# Designing a minibinder for a 2Fe-2S ferredoxin-type protein

The target is a 2Fe-2S ferredoxin-type domain-containing protein from Alphaproteobacteria.

Target sequence: MKLLKLIINGRQHTKAVSPSMTLLDFLREELNLTGTKNGCDKGACGCCSVMIDGKPMLSCLLPAMEAEGTAITTIEGIAKGNELHPVQEAMIEMGAIQCGFCTPAMVINGVHMLAKNNNPGDDEVKECISATVCRCTGYNSIEKAMHLAASKMREAAHDGS

Starting binder: GYQAVMEIIKDKNGILYLRMYDRDEESVMPVDEVLAQLKAMGMDDETIELYKKMWERYAERYN

Predicted structure:
Amino acid sequence: MKLLKLIINGRQHTKAVSPSMTLLDFLREELNLTGTKNGCDKGACGCCSVMIDGKPMLSCLLPAMEAEGTAITTIEGIAKGNELHPVQEAMIEMGAIQCGFCTPAMVINGVHMLAKNNNPGDDEVKECISATVCRCTGYNSIEKAMHLAASKMREAAHDGS
Amino acid sequence: GYQAVMEIIKDKNGILYLRMYDRDEESVMPVDEVLAQLKAMGMDDETIELYKKMWERYAERYN
Repeated sequence: MKLLKLIINGRQHTKAVSPSMTLLDFLREELNLTGTKNGCDKGACGCCSVMIDGKPMLSCLLPAMEAEGTAITTIEGIAKGNELHPVQEAMIEMGAIQCGFCTPAMVINGVHMLAKNNNPGDDEVKECISATVCRCTGYNSIEKAMHLAASKMREAAHDGS
Repeated sequence: GYQAVMEIIKDKNGILYLRMYDRDEESVMPVDEVLAQLKAMGMDDETIELYKKMWERYAERYN
């Protein structure tokens, strides 16, 4: 067991962990941050995505202890207080949430894409959402949600002064 | 409940492997194959480099 110090969703956490514990299991079991889902056992589905230092990464492929010193954002940390992120709003508006299993990863990937480019083309959006296997929606509504979220962010940037 | 156990191990030739246990199931993949899968999923070069650094650091510490 070794003492691990992490910043998760803006809060510092200190917990004893074994060298073999995955970041996914640490988030879910030690911190009760269960919004990050276990969709497979091989890193193939993408449902375990979290943001690590601004980059979406698969938490099931990382030892928890190797994330020390990084800043982690899970789906629980995407909204600011009562204010949903435009990606979250758009997913709701487009009916892009069915079973909800892929949704946290889709939001994480969408937030990352739109932070880099708030006017993505169709190919960029399709690449973004294809990183996560979703069997419930068929991707069409998620694609529409990403374009709507981009539009919301462009409107905010243009008018927000 | 179920918890996956993971290790990054190095063989006698210096090749790194990602080893995952889940109960009686074991999966062992060369790190290069996992990186290829991540690239195919759309991970950019910076993200791929971060996986490599984390796995190499783990292997150094525990081998």

All structures and outcomes here are computed by comparing predicted interfaces, not measured.

## 1. Ile8Leu + Tyr51Phe

With Ile8Leu + Tyr51Phe, predicted binding is far weaker than for the starting design. Binder Ile8 rests on target Pro63, a contact leucine fails to hold. Phe51 still lies against target Met57 and Leu62, but lacks the hydroxyl for tyrosine's hydrogen bond to the target's Leu58 backbone. Either loss could matter.

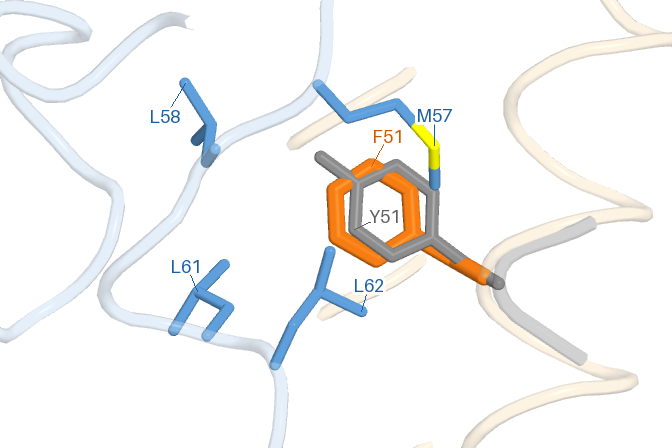
Tyr51Phe near target Met57, Leu58, Leu61 and Leu62, with the old side chain gray, the new one orange and target residues blue. Here and below, any dashes link polar atoms that lie close in one sampled model; the description keeps to bonds found in a majority of the models.

## 2. Val5Glu

Val5Glu is predicted to bind more tightly and becomes the running best. Both side chains, on the binder's first strand, touch target Ser20, and binder Met41 now reaches target Gly43. Glutamate may suit this polar neighborhood, though the contacts hardly explain the gain.

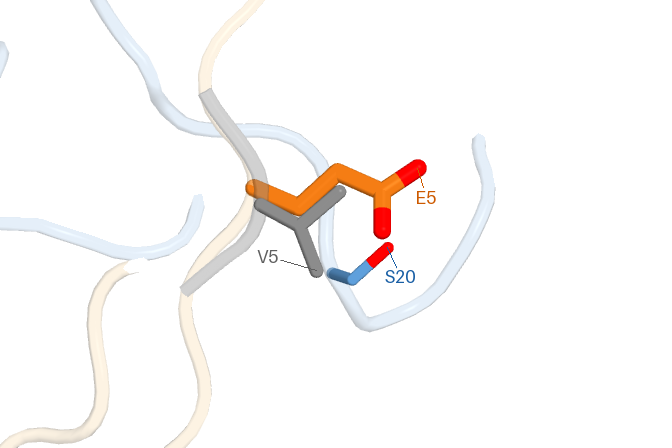
Val5Glu beside target Ser20.

## 3. Met6Phe

Met6Phe comes out behind in the prediction. The backbone hydrogen bond to target Ser20 survives, but the side chain loses target Leu62, and binder Ile8 leaves target Pro63. A rigid ring may fit here less well than flexible methionine.

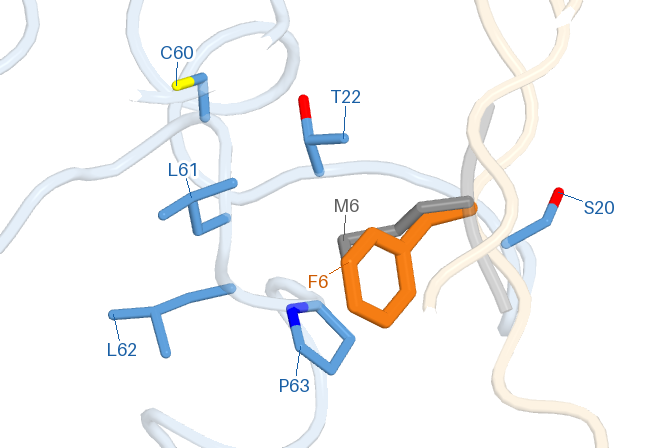
Met6Phe among target Ser20, Thr22, Leu61, Leu62 and Pro63.

## 4. Lys12Glu + Tyr58Phe

Lys12Glu + Tyr58Phe leaves predicted binding about the same and is not kept. Binder position 12 has no lasting target contact either way. Phe58, on the second helix, gives up a hydrogen bond to the target's Pro19 backbone but still covers target Pro19, Pro63 and Glu66, suggesting that the ring matters more than the hydroxyl.

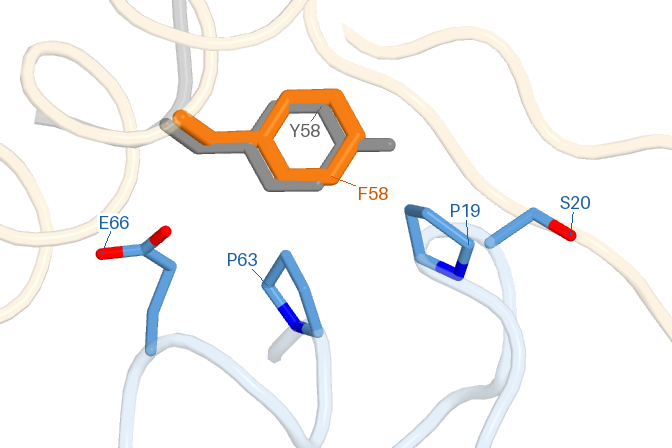
Tyr58Phe with target Pro19, Pro63 and Glu66.

## 5. Met6Arg + Arg61Lys

Met6Arg + Arg61Lys is strongly disfavored by the calculation. Arg6 gains hydrogen bonds to the backbone of target Asp41 and Cys60 but loses Leu62, and binder Ile8 slips off target Pro63. Lys61 pairs with target Glu68 instead of Glu66. A charge among the target's leucines is plausibly costly, though the two mutations are not separated.

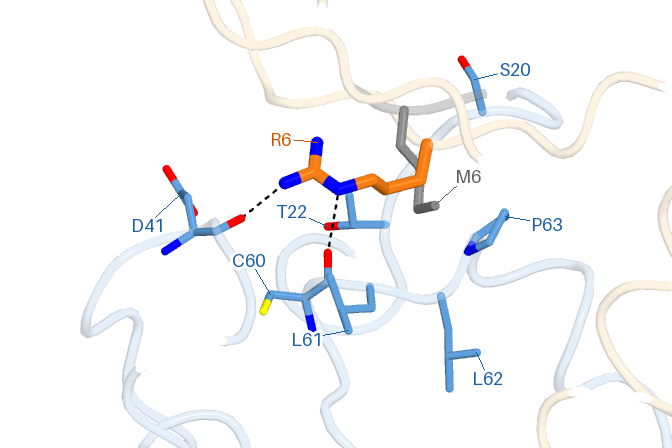
Met6Arg with target Asp41, Cys60, Leu61, Leu62 and Pro63.

## 6. Glu5Thr

Glu5Thr is about level with the running best in the prediction, so glutamate stays. Threonine touches target Ser20 just as glutamate does, which suggests that binder position 5 does not need a negative charge.

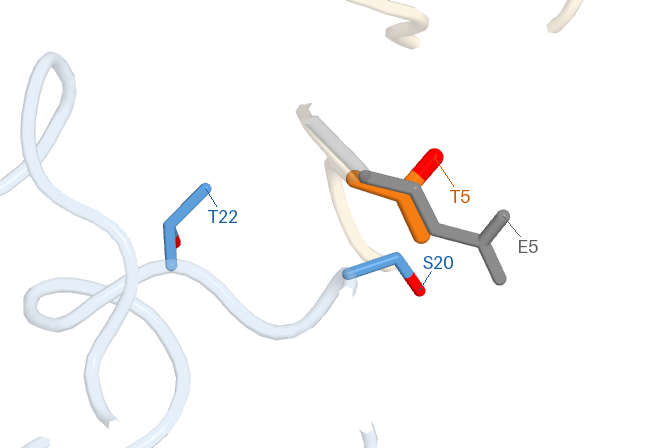
Glu5Thr near target Ser20 and Thr22.

## 7. Gln3His + Tyr58Trp

Gln3His + Tyr58Trp is expected to be a stronger binder and becomes the running best. His3, in the opening loop, only grazes target Asp25, which glutamine rested against. Trp58 retains tyrosine's contacts with target Pro19, Pro63 and Glu66, including the hydrogen bond to Pro19. Its broader ring may cover the prolines better, but neither mutation is tested alone.

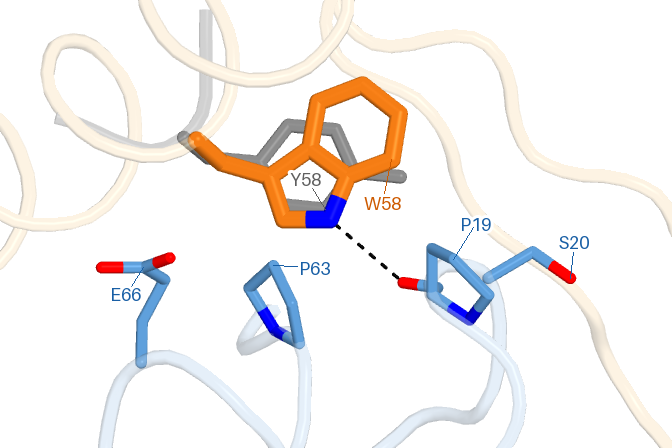
Tyr58Trp with target Pro19, Pro63 and Glu66.

## 8. Ile8Thr + Thr47Ile

For Ile8Thr + Thr47Ile, predicted binding is much weaker. The smaller, polar Thr8 no longer holds target Pro63, whose ring offers a nonpolar surface. On the binder's second helix, Ile47 moves from target Met57 to Lys55 and Pro56, while binder Met41 loses target Leu58.

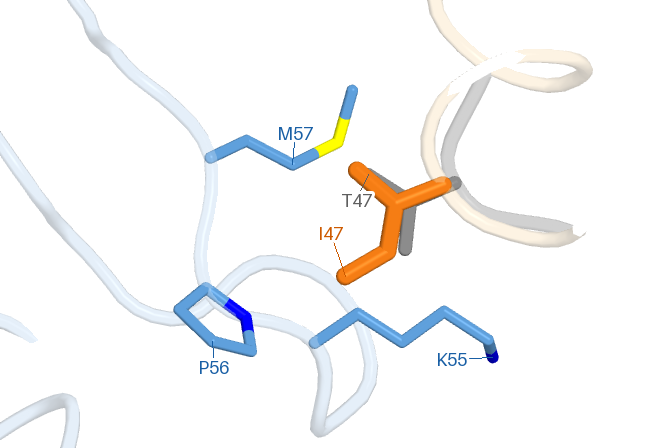
Thr47Ile near target Lys55, Pro56 and Met57.

## 9. Leu50Tyr + Arg57Val

Leu50Tyr + Arg57Val falls far behind in the prediction. Tyr50 lies on target Met57 as leucine did, though binder Thr47 loses that residue. Binder Arg57 forms both a salt bridge and a hydrogen bond with target Glu66, and short, uncharged valine can supply neither. That loss is a likely contributor.

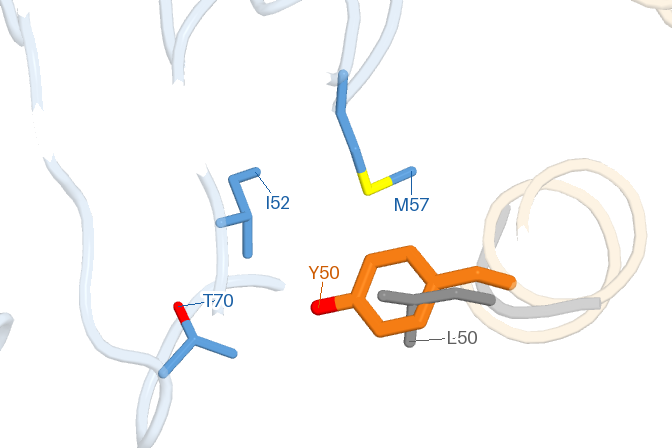
Leu50Tyr near target Ile52, Met57 and Thr70.

## 10. Met6Phe + Asp44Tyr

Met6Phe + Asp44Tyr is predicted to bind far more weakly. Tyr44 reaches from a binder loop to target His112 and Lys116, where aspartate has no stable contact in the running best. Phe6 keeps target Leu62 this time, but binder Ile8 again loses target Pro63, and binder Glu46 loses its salt bridge to target Lys55. Met6Phe is already disfavored alone, so it probably shares the blame.

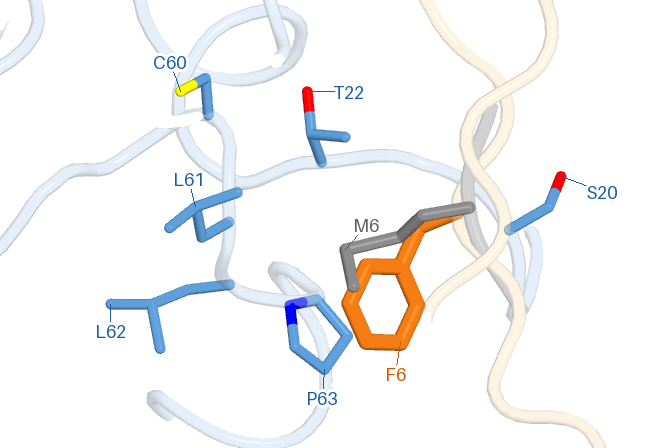
Met6Phe with target Ser20, Leu61, Leu62 and Pro63.

## 11. Tyr51Pro + Arg57Glu

The calculation heavily disfavors Tyr51Pro + Arg57Glu. It cannot place the binder reliably, so new contacts are unknown. Proline probably disrupts the second helix while removing the ring that lay on target Met57 and Leu62. Glutamate at binder position 57 would also repel target Glu66, arginine's partner.

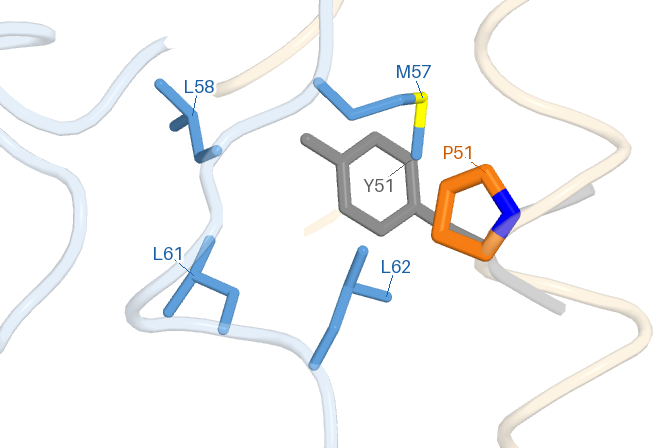
Tyr51Pro with target Met57, Leu58, Leu61 and Leu62.

## 12. Thr47Ile

Thr47Ile alone leaves predicted binding essentially unchanged and is not adopted. As in variant 8, it trades target Met57 for Lys55 and Pro56, and binder Met41 loses target Leu58. These shifts appear harmless, which points to Ile8Thr as the main cause of that variant's decline.

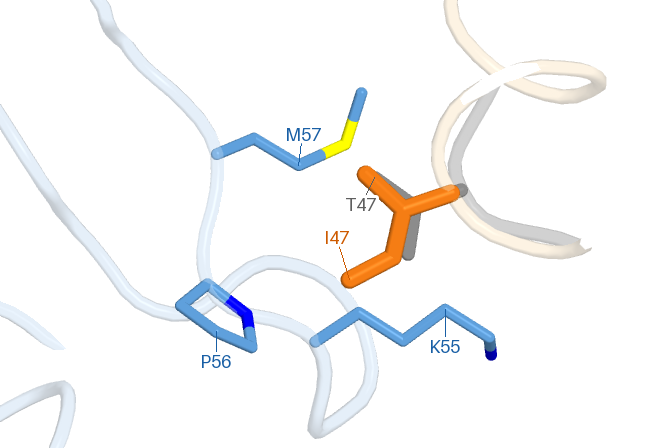
Thr47Ile beside target Lys55, Pro56 and Met57.

## 13. Met6Val + Met43Ile + Leu50Met + Tyr51His

Met6Val + Met43Ile + Leu50Met + Tyr51His comes out ahead in the prediction and becomes the running best. Compact Val6 preserves methionine's contacts with target Ser20, Thr22, Leu61, Leu62 and Pro63. Met50 extends beyond target Met57 to Ile52 and Lys55. His51 retains the hydrogen bond to the target's Leu58 backbone, while Ile43 only brushes target Leu58 and Ala131.

Elsewhere, binder Ala4 and Met41 gain backbone hydrogen bonds with target Thr22 and Ser130, respectively, and binder Leu38 loosens from target Leu58 and Leu61. The interface seems to resettle, and no single mutation can be credited.

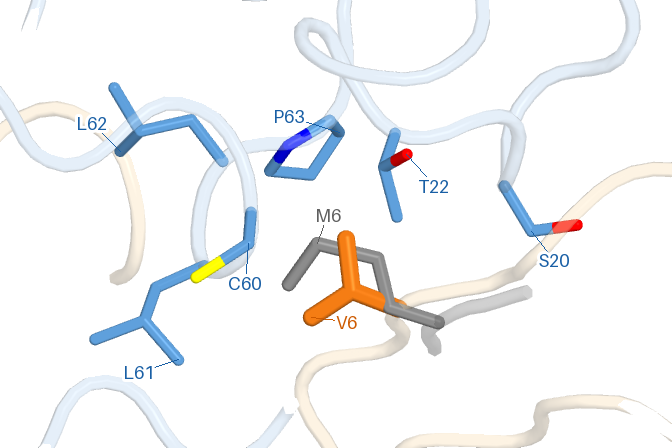
Met6Val among target Ser20, Thr22, Leu61, Leu62 and Pro63.

## 14. Met20Asn + Met41Thr + Met54His + Trp55Phe

Met20Asn + Met41Thr + Met54His + Trp55Phe is expected to be a much weaker binder. Asn20 loses target Leu61, and His54 loses target Leu62. Thr41 hydrogen-bonds to target Ala44 but gives up methionine's links to Ser130 and Ala131. Phe55 lacks the ring NH that tryptophan offers to the target's Leu61 backbone. Thinner coverage of the leucines probably contributes, though individual costs are unknown.

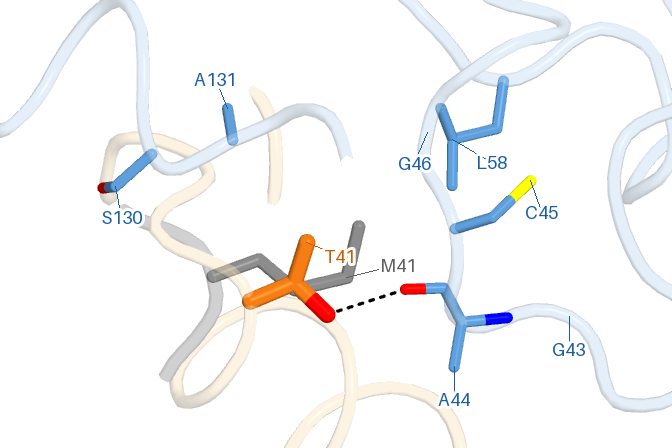
Met41Thr near target Gly43, Ala44, Ser130 and Ala131.

## 15. Asp22Asn + Leu38Pro + Asp44Glu + Glu46Ile

Predicted binding drops sharply with Asp22Asn + Leu38Pro + Asp44Glu + Glu46Ile. Locally, the contacts look reasonable. Asn22 replaces a like-charge encounter with target Asp41 by a hydrogen bond, Glu44 keeps aspartate's links to target His112 and Lys116, and Ile46 leans on target Lys55. Pro38 touches target Leu58 but may distort the binder's first helix. Binder His3 and Ala4 also lose contacts with target Met21, Thr22 and Asp25.

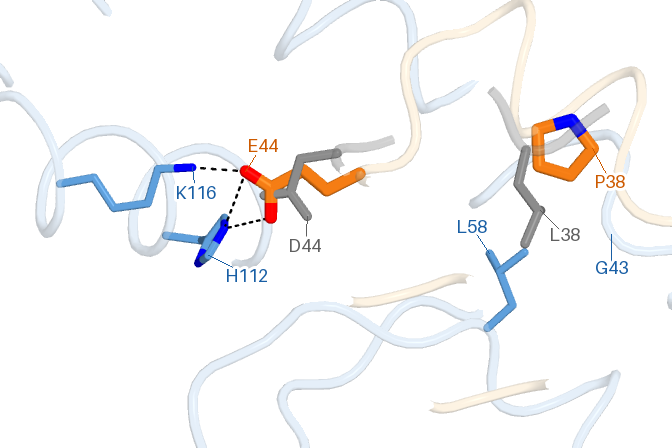
Asp44Glu and Leu38Pro with target Gly43, Leu58, His112 and Lys116.

## 16. Glu5Asp

Glu5Asp is predicted to bind much more weakly. Aspartate adds a hydrogen bond to target Ser20, yet binder Ile8 loses target Pro63. The charge is unchanged, so a possible cause is aspartate's poor fit to strand geometry, which glutamate, threonine and valine all accept more readily.

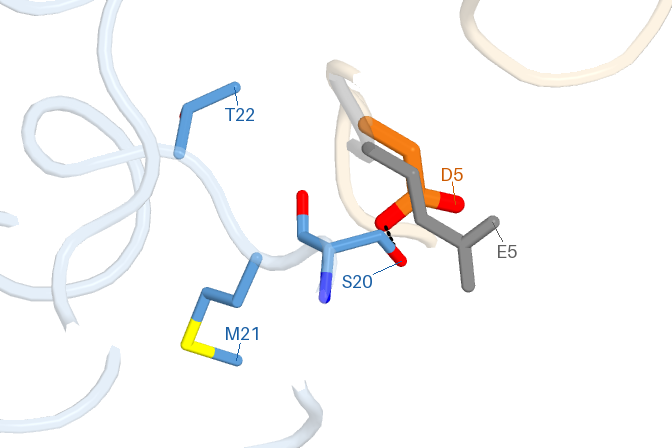
Glu5Asp near target Ser20, Met21 and Thr22.

## 17. Leu18Val + Met29Ile

Leu18Val + Met29Ile lands well behind in the prediction. Binder Leu18 only skims target Leu61, and Met29 and both replacements have no consistent target contact. Even so, binder His3, Ala4 and Ile8 lose contacts with target Asp25, Thr22 and Pro63, respectively. These mutations in the second and third strands may act indirectly, by shifting the first.

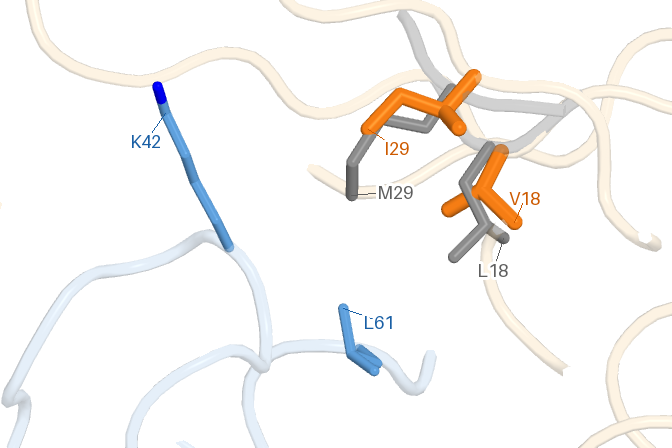
Leu18Val and Met29Ile with target Lys42 and Leu61.

## 18. His3Leu + Ala4Tyr + Met29Trp + Thr47Lys

His3Leu + Ala4Tyr + Met29Trp + Thr47Lys is strongly disfavored by the calculation, which finds no dependable binding arrangement. Leucine cannot reproduce histidine's hydrogen bond to target Ser18, and Tyr4 may crowd target Thr22 and Asp25. Lys47 would bring a like charge near target Lys55, and bulky Trp29 could disturb the binder's sheet. All of this remains conjecture.

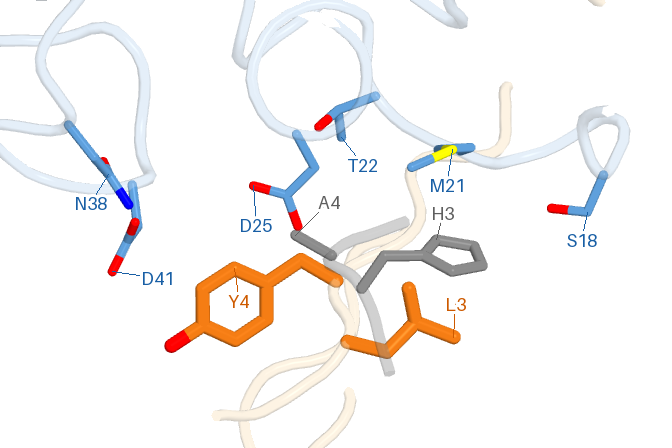
Ala4Tyr and His3Leu, laid onto the earlier design's pose, near target Ser18, Met21, Thr22 and Asp25.

## What the predictions favor

The best design overall is variant 13, carrying Gln3His + Val5Glu + Met6Val + Met43Ile + Leu50Met + Tyr51His + Tyr58Trp. Its predicted binding is far stronger than at the start, and its interface is modelled with confidence.

Final binder: GYHAEVEIIKDKNGILYLRMYDRDEESVMPVDEVLAQLKAMGIDDETIEMHKKMWERWAERYN

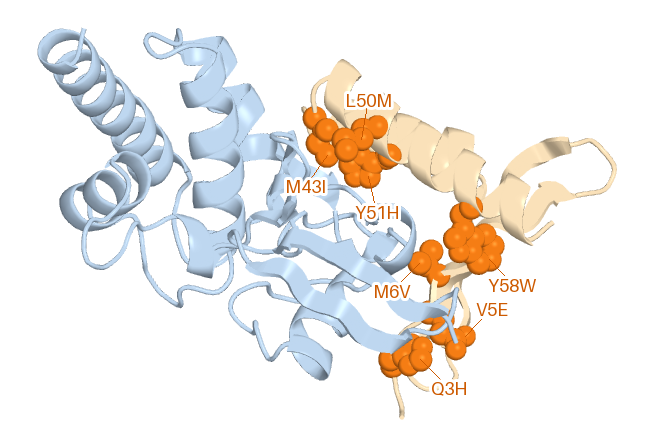
The final complex, with the target pale blue, the binder pale orange and side chains that differ from the start as orange spheres.

The predictions favor a first strand seated against the target, with binder positions 4 and 6 making backbone hydrogen bonds to target Thr22 and Ser20. Binder position 5 accepts glutamate or threonine, position 6 suits valine or methionine, and position 8 prefers isoleucine. Every variant seen to lose that isoleucine's contact with target Pro63 is disfavored.

Along the second helix, the favored design covers target Met57, Leu61 and Leu62 with methionines at binder positions 50 and 54 and hydrogen-bond-donating rings at 51 and 55. An aromatic at binder position 58 covers target Pro19 and Pro63, and arginines at 57 and 61 pair with target Glu66. Binder Met41 and Asp44 extend the interface to target Ala131 and Lys116, respectively.

The calculations argue against phenylalanine at binder position 6 and aspartate at 5. Less directly, they warn against arginine at 6, helix prolines, removing Arg57 and altering the supporting strands. An added hydrogen bond is no guarantee of a predicted gain when existing packing slips.